# Shaping an antibody Fv against Mediator subunit 31

A lysine projects from a helix of the target, offering both a long hydrocarbon stem and a charged tip. In the starting model, an antibody phenylalanine lay against it while a glutamate paired with its charge. The target was Mediator of RNA polymerase II transcription subunit 31 from Eremothecium gossypii, and the binder was an antibody Fv with heavy and light variable domains.

Target sequence: MSAKSSEPPFEPSSEGEQLPSRFEVELEFVQSLANIPYVTFLLTQHQIWQDPRFKAYLKYLEYWCEPPYTQFIVYPNCLFVLKLLNSFLDKAVENEDGILEGAEDLPKVIQMQGGEWMNQMVERWRG

Starting design: VH: QITLKESGPTLVKPTQTLTLTCTFSGFSVSSGPRVASWIRQPPGKALEWLASIDYNDEKDYNPSLKSRLTVTKDTSKNQVVLTMTNMDPVDTATYYCARAKGSYLDYWGQGTLVTVSS VL: DIQMTQSPSSLSTSVGDRVTITCRASQDILVFLAWYQQKPGKAPKLLIYDAASLQSGVASRFSGSGSGTDFTFTISSLQPEDVATYFCQQGEDLPWTFGQGTKLEIK

The predicted pose of the binder on its target:
Amino acid sequence: MSAKSSEPPFEPSSEGEQLPSRFEVELEFVQSLANIPYVTFLLTQHQIWQDPRFKAYLKYLEYWCEPPYTQFIVYPNCLFVLKLLNSFLDKAVENEDGILEGAEDLPKVIQMQGGEWMNQMVERWRG
Amino acid sequence: QITLKESGPTLVKPTQTLTLTCTFSGFSVSSGPRVASWIRQPPGKALEWLASIDYNDEKDYNPSLKSRLTVTKDTSKNQVVLTMTNMDPVDTATYYCARAKGSYLDYWGQGTLVTVSS
Amino acid sequence: DIQMTQSPSSLSTSVGDRVTITCRASQDILVFLAWYQQKPGKAPKLLIYDAASLQSGVASRFSGSGSGTDFTFTISSLQPEDVATYFCQQGEDLPWTFGQGTKLEIK
């Protein structure tokens, strides 16, 4: 069993139809974070958040927030969700029932605040 | 329902160690994730976060002051204690304890003014 | 450390007026910003957390908005009891840091 590289992949290899490239898999996953019901489901999976490999993977995926990788993002709010999740997990504290404190508010925050963040991000990319 | 009260000396001399105690009512320091933070406010200046402690006794300190700060919890007395060594006149401030709500502070004590002078 | 800069430093306006205070972070703090009210000789009171969420028991005339580096606090119709100093706090990264405050007065 081999660990995934921590370095961002170069351009996708799309010639093989049997298996998606690492680039394609990571792009599909990071964009799935735009799906608020999916993110809500992930937030209920206590074992996943406590796994340091999953936390490290989410941090690693932040390379999609930088050029040239940003140009492949079709759902820009996924980047807000990615950064929000990483920040939340870095600070998260469990309550007595094993639930992360404040996780129930995140879907609402994503819906209400993501648009302004995305506007600021676009402006920063333009310079 | 939830109240916090700071207690300790109001006057210390330079180089002395300050010990402040925060007593909680209506909330247990041994249950739930929210516990305590210490914050100070020099007269006429911005608030400065000092230290936090959670219910599992995990601690965070302001890096600029970490060598001088110790925060501990006494669950039997429902108290949190801050110790700050080598006090200097620039440390004159109102010191608050507050309950953490994530990264924010939803309940505050009344504060205690600590004056450091020779 | 993340620097928080408030504007204006003081503001004088009339009862019933709309009040707007801004807070800028030196780096992206996503939505991790709180607003506090502090009256002279009193402890701060949390009004808004997570940029726009109203704390329980806080009047609905108070609101917050923004994300990233730019945030706004609004009082829709100023009341006499709102005379205080208001300040923001980022909760994204330790050390938690505070703005220097905006002193609000009534003409």

Binding was never measured, and every structure and outcome described here came from computational prediction. Residues are numbered sequentially along each chain, without an antibody numbering scheme. Binder residues are marked heavy or light, and all others belong to the target. Each candidate carried one replacement and was compared with the reference, the best design up to that point.

Initially the light chain supplied most of the interface. Light Leu30, light Val31 and light Phe32 covered a largely nonpolar patch around Phe80 and Leu84, and light Glu92 formed the salt bridge with the projecting lysine, Lys91. The first heavy-chain binding loop, CDR-H1, met a target loop carrying Val93, Glu96 and Glu101.

## CDR-H3 beside Lys91

The first candidate, heavy Gly102→Val, was predicted to bind better than the starting design. Glycine had made no consistent contact with the target, whereas valine rested against Lys91, plausibly covering its hydrocarbon stem. Nearby, heavy Lys101 gained a salt bridge with Glu101, and light Glu92 added a backbone hydrogen bond to Lys91. This candidate became the reference.

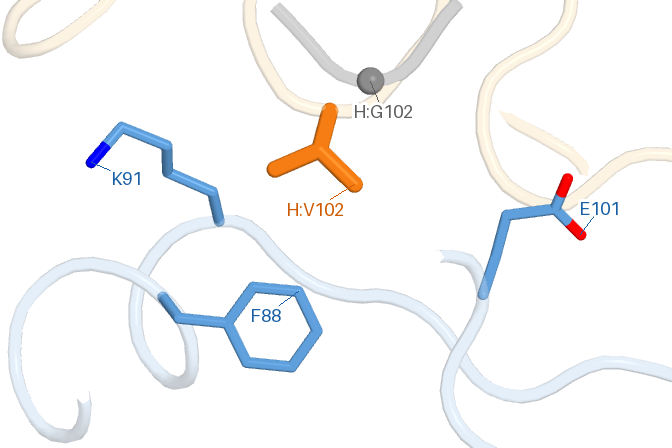
Heavy Gly102→Val is shown with the old residue in gray, the new one in orange, and target Phe88, Lys91 and Glu101 in blue. Each close-up shows one of several predicted models, with close polar atoms joined by dashes; the discussion ignores those that don't recur across predictions.

At the same position, heavy Val102→Lys was predicted to bind far more weakly. The valine had leaned on Lys91, but the lysine variant could not be placed reliably on the target. Repulsion between neighboring positive charges is a possible cause, although there were no trustworthy contacts to confirm it. Valine stayed.

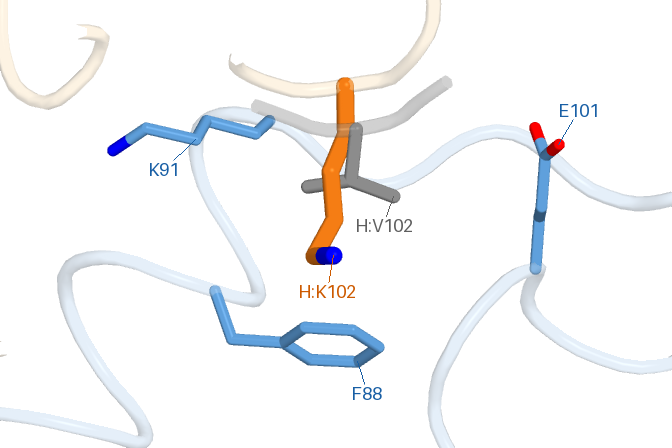
Heavy Val102→Lys is shown beside target Phe88, Lys91 and Glu101.

## CDR-L2 and CDR-H1 on the flanks

Light Ala52→Leu was expected to enhance affinity. Alanine had only grazed Met112 and Gln113, and the longer leucine settled against both. Methionine offers a flexible, nonpolar surface that suits an aliphatic partner, so the gain probably came from filling space that a methyl group left empty. The leucine was carried forward.

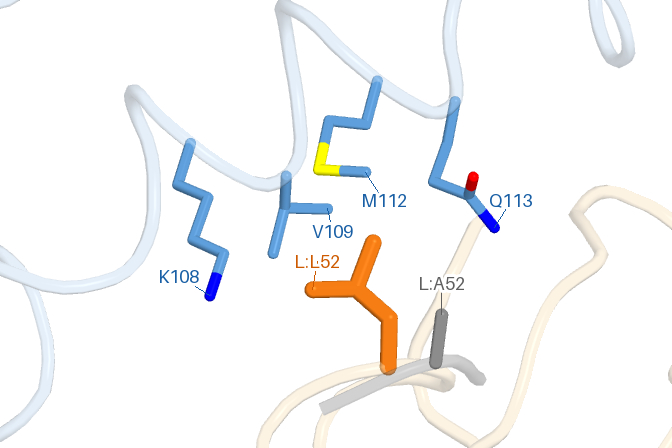
Light Ala52→Leu is shown with target Lys108, Val109, Met112 and Gln113.

The candidate bearing heavy Ser31→Asn was probably inferior by the score. Both small polar side chains merely brushed Glu96. Elsewhere, heavy Tyr55 picked up contacts with Glu94 and Asn95, while light Phe32 lost its contact with Lys91. That trade may have been unfavorable, but nothing at the replaced position explained a difference, and serine was retained.

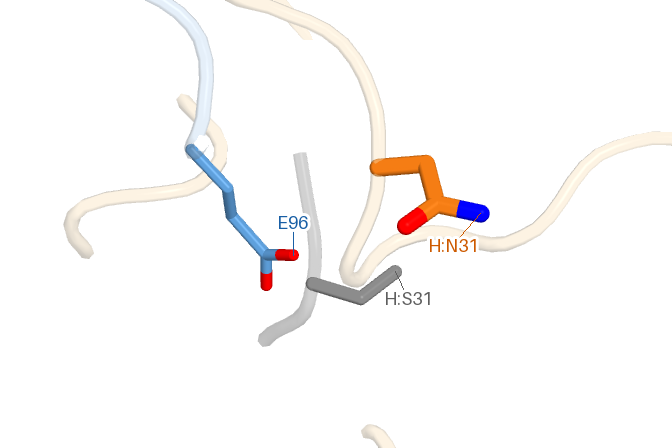
Heavy Ser31→Asn is shown next to target Glu96.

With light Ser53→Trp, the Fv was predicted to bind worse. Serine had scarcely reached Val109, and the large indole ring lay against Lys108 and Met112. However, light Leu52 lost its own contact with Met112, light Gly66 lost its backbone hydrogen bond to Gln113, and heavy Arg34 displaced heavy Lys101 as the salt-bridge partner of Glu101. The ring seems to have gained surface at its neighbor's expense, and it was not kept.

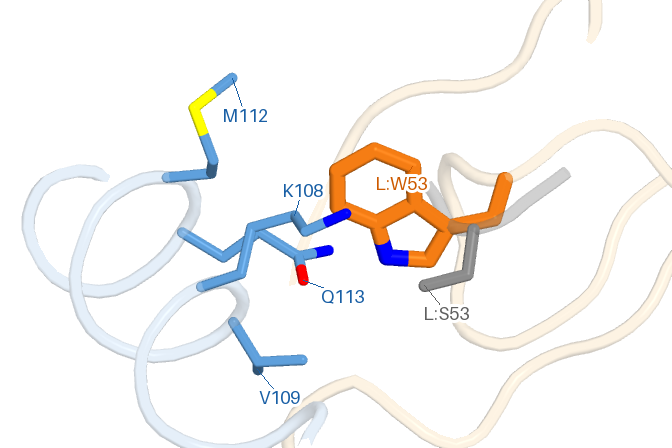
Light Ser53→Trp appears with target Lys108, Val109, Met112 and Gln113.

Light Leu52→Trp was expected to reduce affinity. Tryptophan preserved the contacts with Met112 and Gln113 and extended to Lys108, and CDR-H1 gained hydrogen bonds to the target loop. Yet the bond from light Gly66 to Gln113 disappeared, as it had with the previous tryptophan. A bulky ring in this region may keep the light chain from seating closely against the helix. The reference kept leucine.

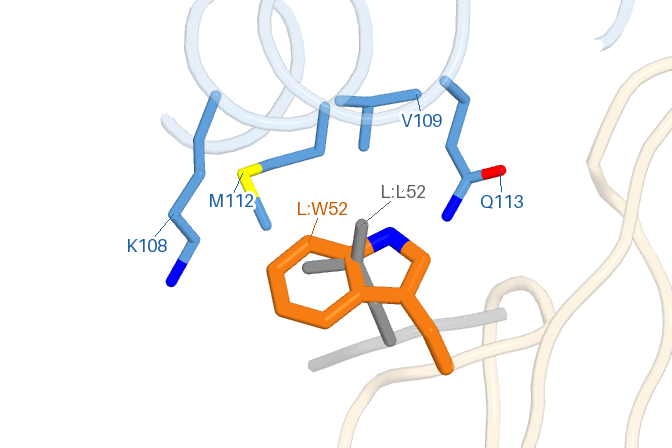
Light Leu52→Trp is drawn alongside target Lys108, Val109, Met112 and Gln113.

## The light framework opposite Asp105

The framework replacement light Tyr49→Arg was predicted to bind more tightly. Tyrosine had made only glancing contact with Asp105, whereas arginine formed a salt bridge with it. In the starting model light Asp50 had sat close to that same aspartate, so a positive charge may also have eased repulsion between them. Light Asp50 now touched Val109, and light Ser67 gained a hydrogen bond to Gln113. The arginine joined heavy Val102 and light Leu52 in the reference.

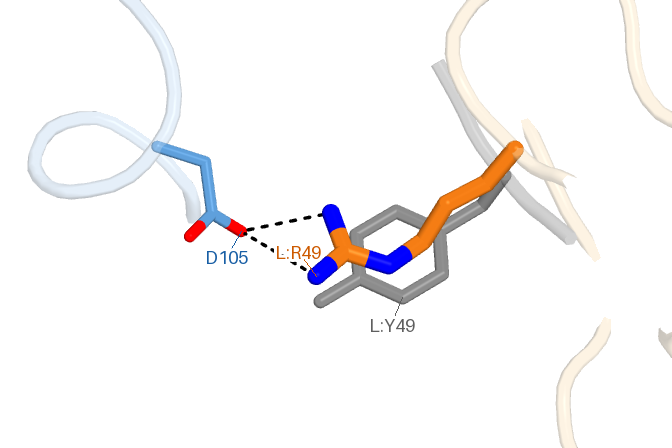
Light Tyr49→Arg is shown opposite target Asp105.

## The heavy loops around Glu101

Heavy Pro33→Arg was inferior by the score. Proline had nestled against Val93, Asn95 and Glu101, and arginine kept only the contact with Glu101, forming no salt bridge despite the opposite charges. Heavy Val102 also lost touch with that glutamate. A nearby acid does not guarantee an ion pair, and this long, charged side chain may have been hard to accommodate without one. Proline remained.

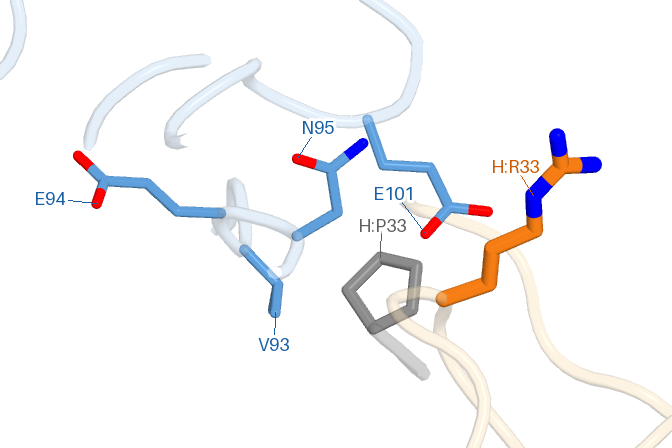
Heavy Pro33→Arg is shown with target Val93, Glu94, Asn95 and Glu101.

Heavy Pro33→Ile left predicted binding about the same. Isoleucine likewise touched only Glu101, while heavy Tyr55 took up the contact with Val93 and some light-chain contact with Leu84 and Phe88 was lost. Since isoleucine gave up the same partners as arginine with no clear penalty, losing those partners could not alone explain the arginine result. The reference did not change.

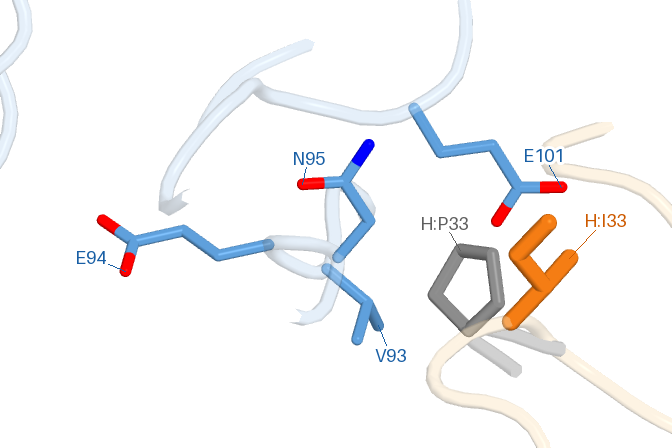
Heavy Pro33→Ile appears beside target Val93, Glu94, Asn95 and Glu101.

The candidate with heavy Val102→Gly, a return to the starting residue, was predicted to bind far worse. In the reference, valine by now lay against Phe88, Lys91 and Glu101, but glycine only skimmed Glu101. Heavy Lys101 switched its salt bridge from Glu101 to Glu104, heavy Pro33 left Val93, and light Leu30 left Leu84. The valine, which was kept, thus appeared to help position both chains.

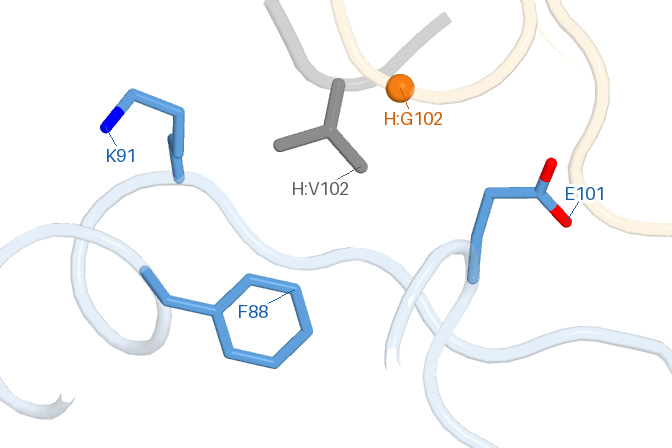
Heavy Val102→Gly is drawn with target Phe88, Lys91 and Glu101.

Heavy Pro33→Leu was roughly level with the reference by the score. Leucine held on to Val93 and Glu101 but not Asn95. Heavy Tyr55 spread along the target loop from Val93 to Asn95, while heavy Lys101 and heavy Val102 lost their interactions with Glu101. These gains and losses may have cancelled, and the replacement was not adopted.

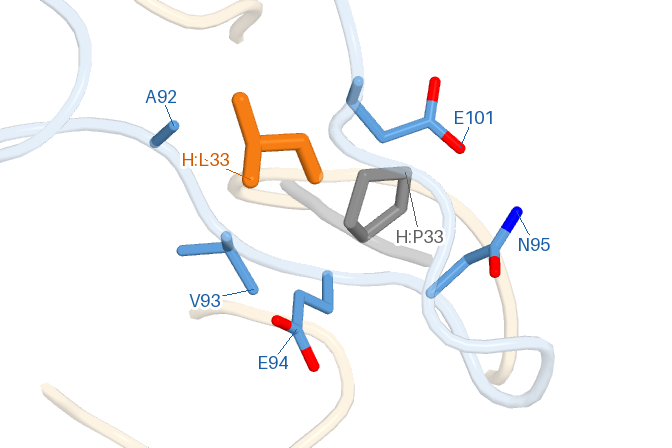
Heavy Pro33→Leu is shown among target Ala92, Val93, Glu94, Asn95 and Glu101.

Heavy Val102→Lys, tried again in the updated reference, was expected to reduce affinity, though less severely than before. This time the lysine could be placed, touching Phe88 and Lys91 as valine had but missing Glu101. The salt bridge from heavy Lys101 to Glu101 was also lost. Lysine's stem can partly imitate a nonpolar residue, but its length and charge probably fit poorly beside Lys91. Valine again stayed.

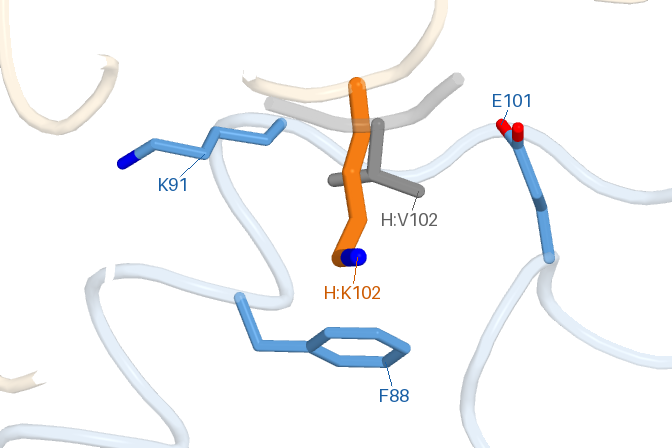
Heavy Val102→Lys appears with target Phe88, Lys91 and Glu101.

## The light loops on the helical face

For light Leu30→Ala, the prediction was much weaker binding. Leucine had rested on Lys83 and Leu84, and alanine managed only a faint contact with Leu84. Heavy Val102 also parted from Glu101, and light Ser67 lost its hydrogen bond to Gln113. New heavy-chain contacts with the target loop apparently could not make up for uncovering this nonpolar surface, so leucine was retained.

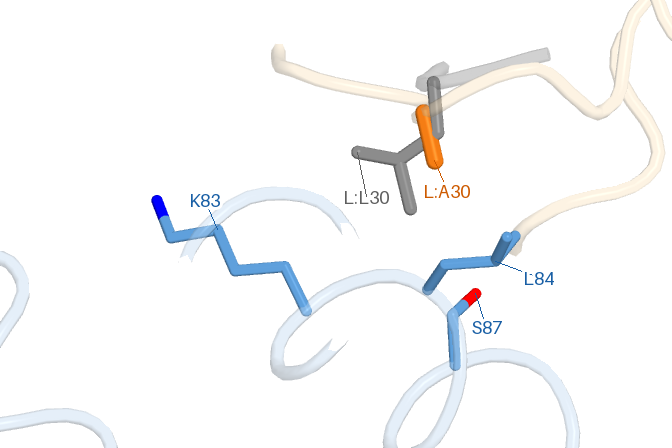
Light Leu30→Ala is shown with target Lys83, Leu84 and Ser87.

Light Leu52→Ile gave a candidate that was predicted to bind worse. Isoleucine kept the contact with Met112 but exchanged Gln113 for Val109. Light Val31 also left Gln113 and met Trp117, and heavy Val102 lost Phe88. Isoleucine matches leucine in size but branches closer to the backbone, which suggests that shape mattered here as well as hydrophobicity. The reference was unchanged.

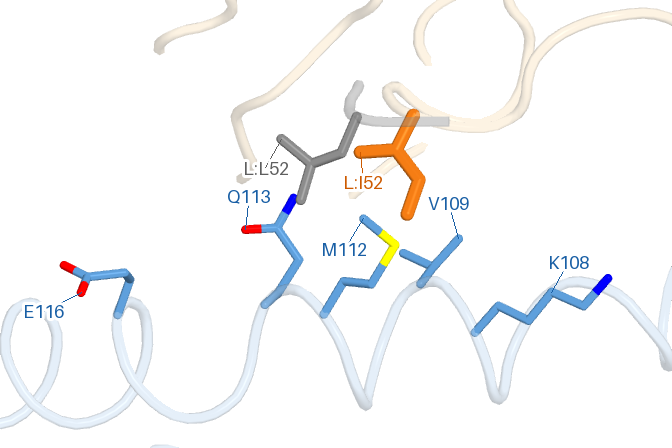
Light Leu52→Ile is drawn with target Lys108, Val109, Met112, Gln113 and Glu116.

Light Val31→Ile was inferior by the score. Both side chains touched Phe80, Leu84, Val109 and Gln113, so the local contacts did not explain the result. The extra carbon may have nudged the Fv, since heavy Val102 lost contact with Phe88 and light Ser67 lost its hydrogen bond to Gln113. Valine was kept.

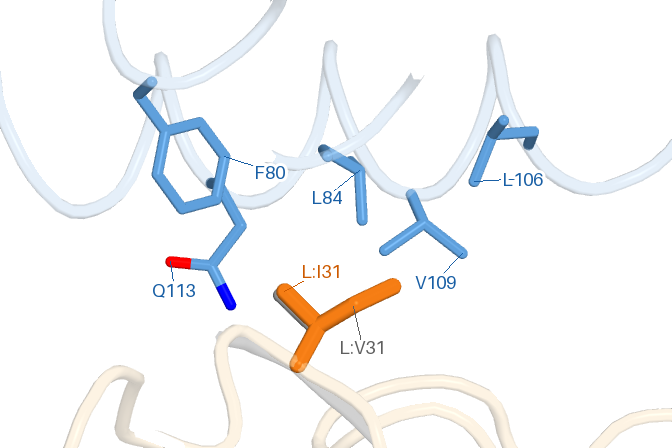
Light Val31→Ile is shown among target Phe80, Leu84, Leu106, Val109 and Gln113.

## CDR-H1 and CDR-L1

Heavy Pro33→Thr was expected to leave affinity essentially unchanged. Threonine gave up Val93 and Asn95 but stayed against Glu101 and formed a hydrogen bond with it, while heavy Gly32 made a backbone hydrogen bond with Asn95. These polar gains may have been offset as light Leu30 lost Leu84 and light Phe32 lost Phe88. The reference kept proline.

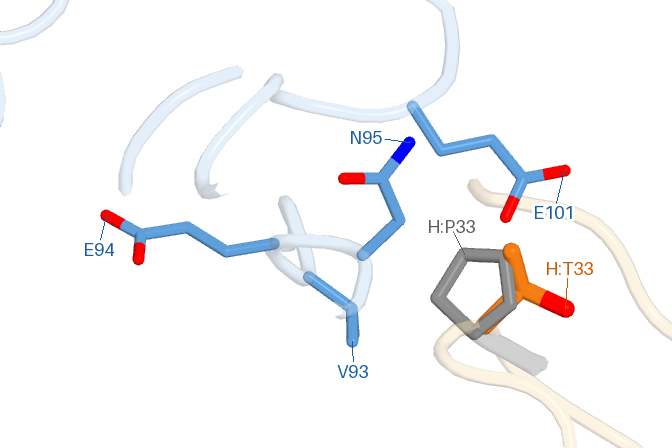
Heavy Pro33→Thr appears with target Val93, Glu94, Asn95 and Glu101.

With light Leu30→Asp, the Fv was predicted to bind far more weakly. Leucine had covered Lys83 and Leu84, whereas the aspartate variant had no dependable binding arrangement. Aspartate might look like a partner for Lys83, but it is short and costly to remove from water. Together with the alanine result, this suggested a need for nonpolar bulk at this position, and leucine stayed.

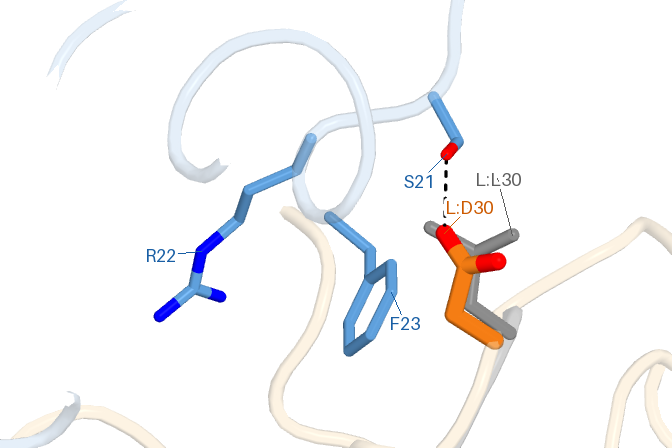
Light Leu30→Asp is shown near target Ser21, Arg22 and Phe23, with the old binder superimposed on the new pose.

## The interface as a whole

The best design overall combined heavy Gly102→Val, light Ala52→Leu and light Tyr49→Arg. It was predicted to bind far better than the starting design, and its interface was modelled with moderate confidence.

Final design: VH: QITLKESGPTLVKPTQTLTLTCTFSGFSVSSGPRVASWIRQPPGKALEWLASIDYNDEKDYNPSLKSRLTVTKDTSKNQVVLTMTNMDPVDTATYYCARAKVSYLDYWGQGTLVTVSS VL: DIQMTQSPSSLSTSVGDRVTITCRASQDILVFLAWYQQKPGKAPKLLIRDALSLQSGVASRFSGSGSGTDFTFTISSLQPEDVATYFCQQGEDLPWTFGQGTKLEIK

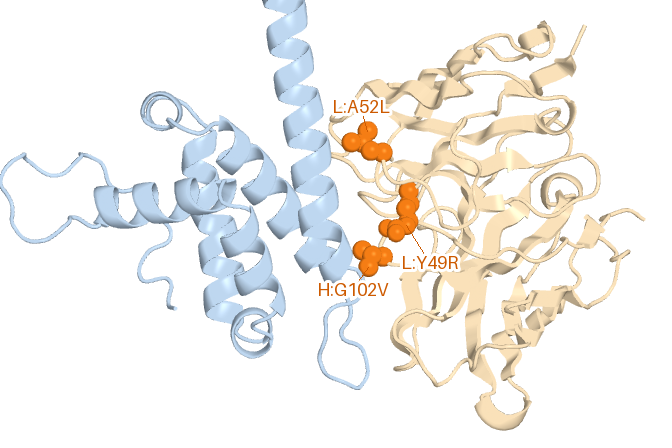
The whole final complex is shown with the target in pale blue, the binder in pale orange, and the side chains that differ from the start as orange spheres.

The predictions favored well-fitted aliphatic side chains against this target's helices: light Leu30 on Lys83 and Leu84, light Val31 among Phe80, Leu84 and Val109, light Leu52 on Met112 and Gln113, and heavy Val102 beside Phe88 and Lys91. They also favored a positive charge that could reach Asp105, as light Arg49 did. The ring of light Phe32 and the salt bridges from light Glu92 to Lys91 and heavy Lys101 to Glu101 were also part of the modelled interface, although these residues were never replaced. Heavy position 33 was more permissive, accepting proline, isoleucine, leucine or threonine about equally.

The predictions argued against shrinking or charging light Leu30 or heavy Val102, placing tryptophan at light position 52 or 53, and putting arginine at heavy position 33. Even isoleucine was disfavored at light positions 31 and 52, where the preferred side chains were specifically valine and leucine, respectively.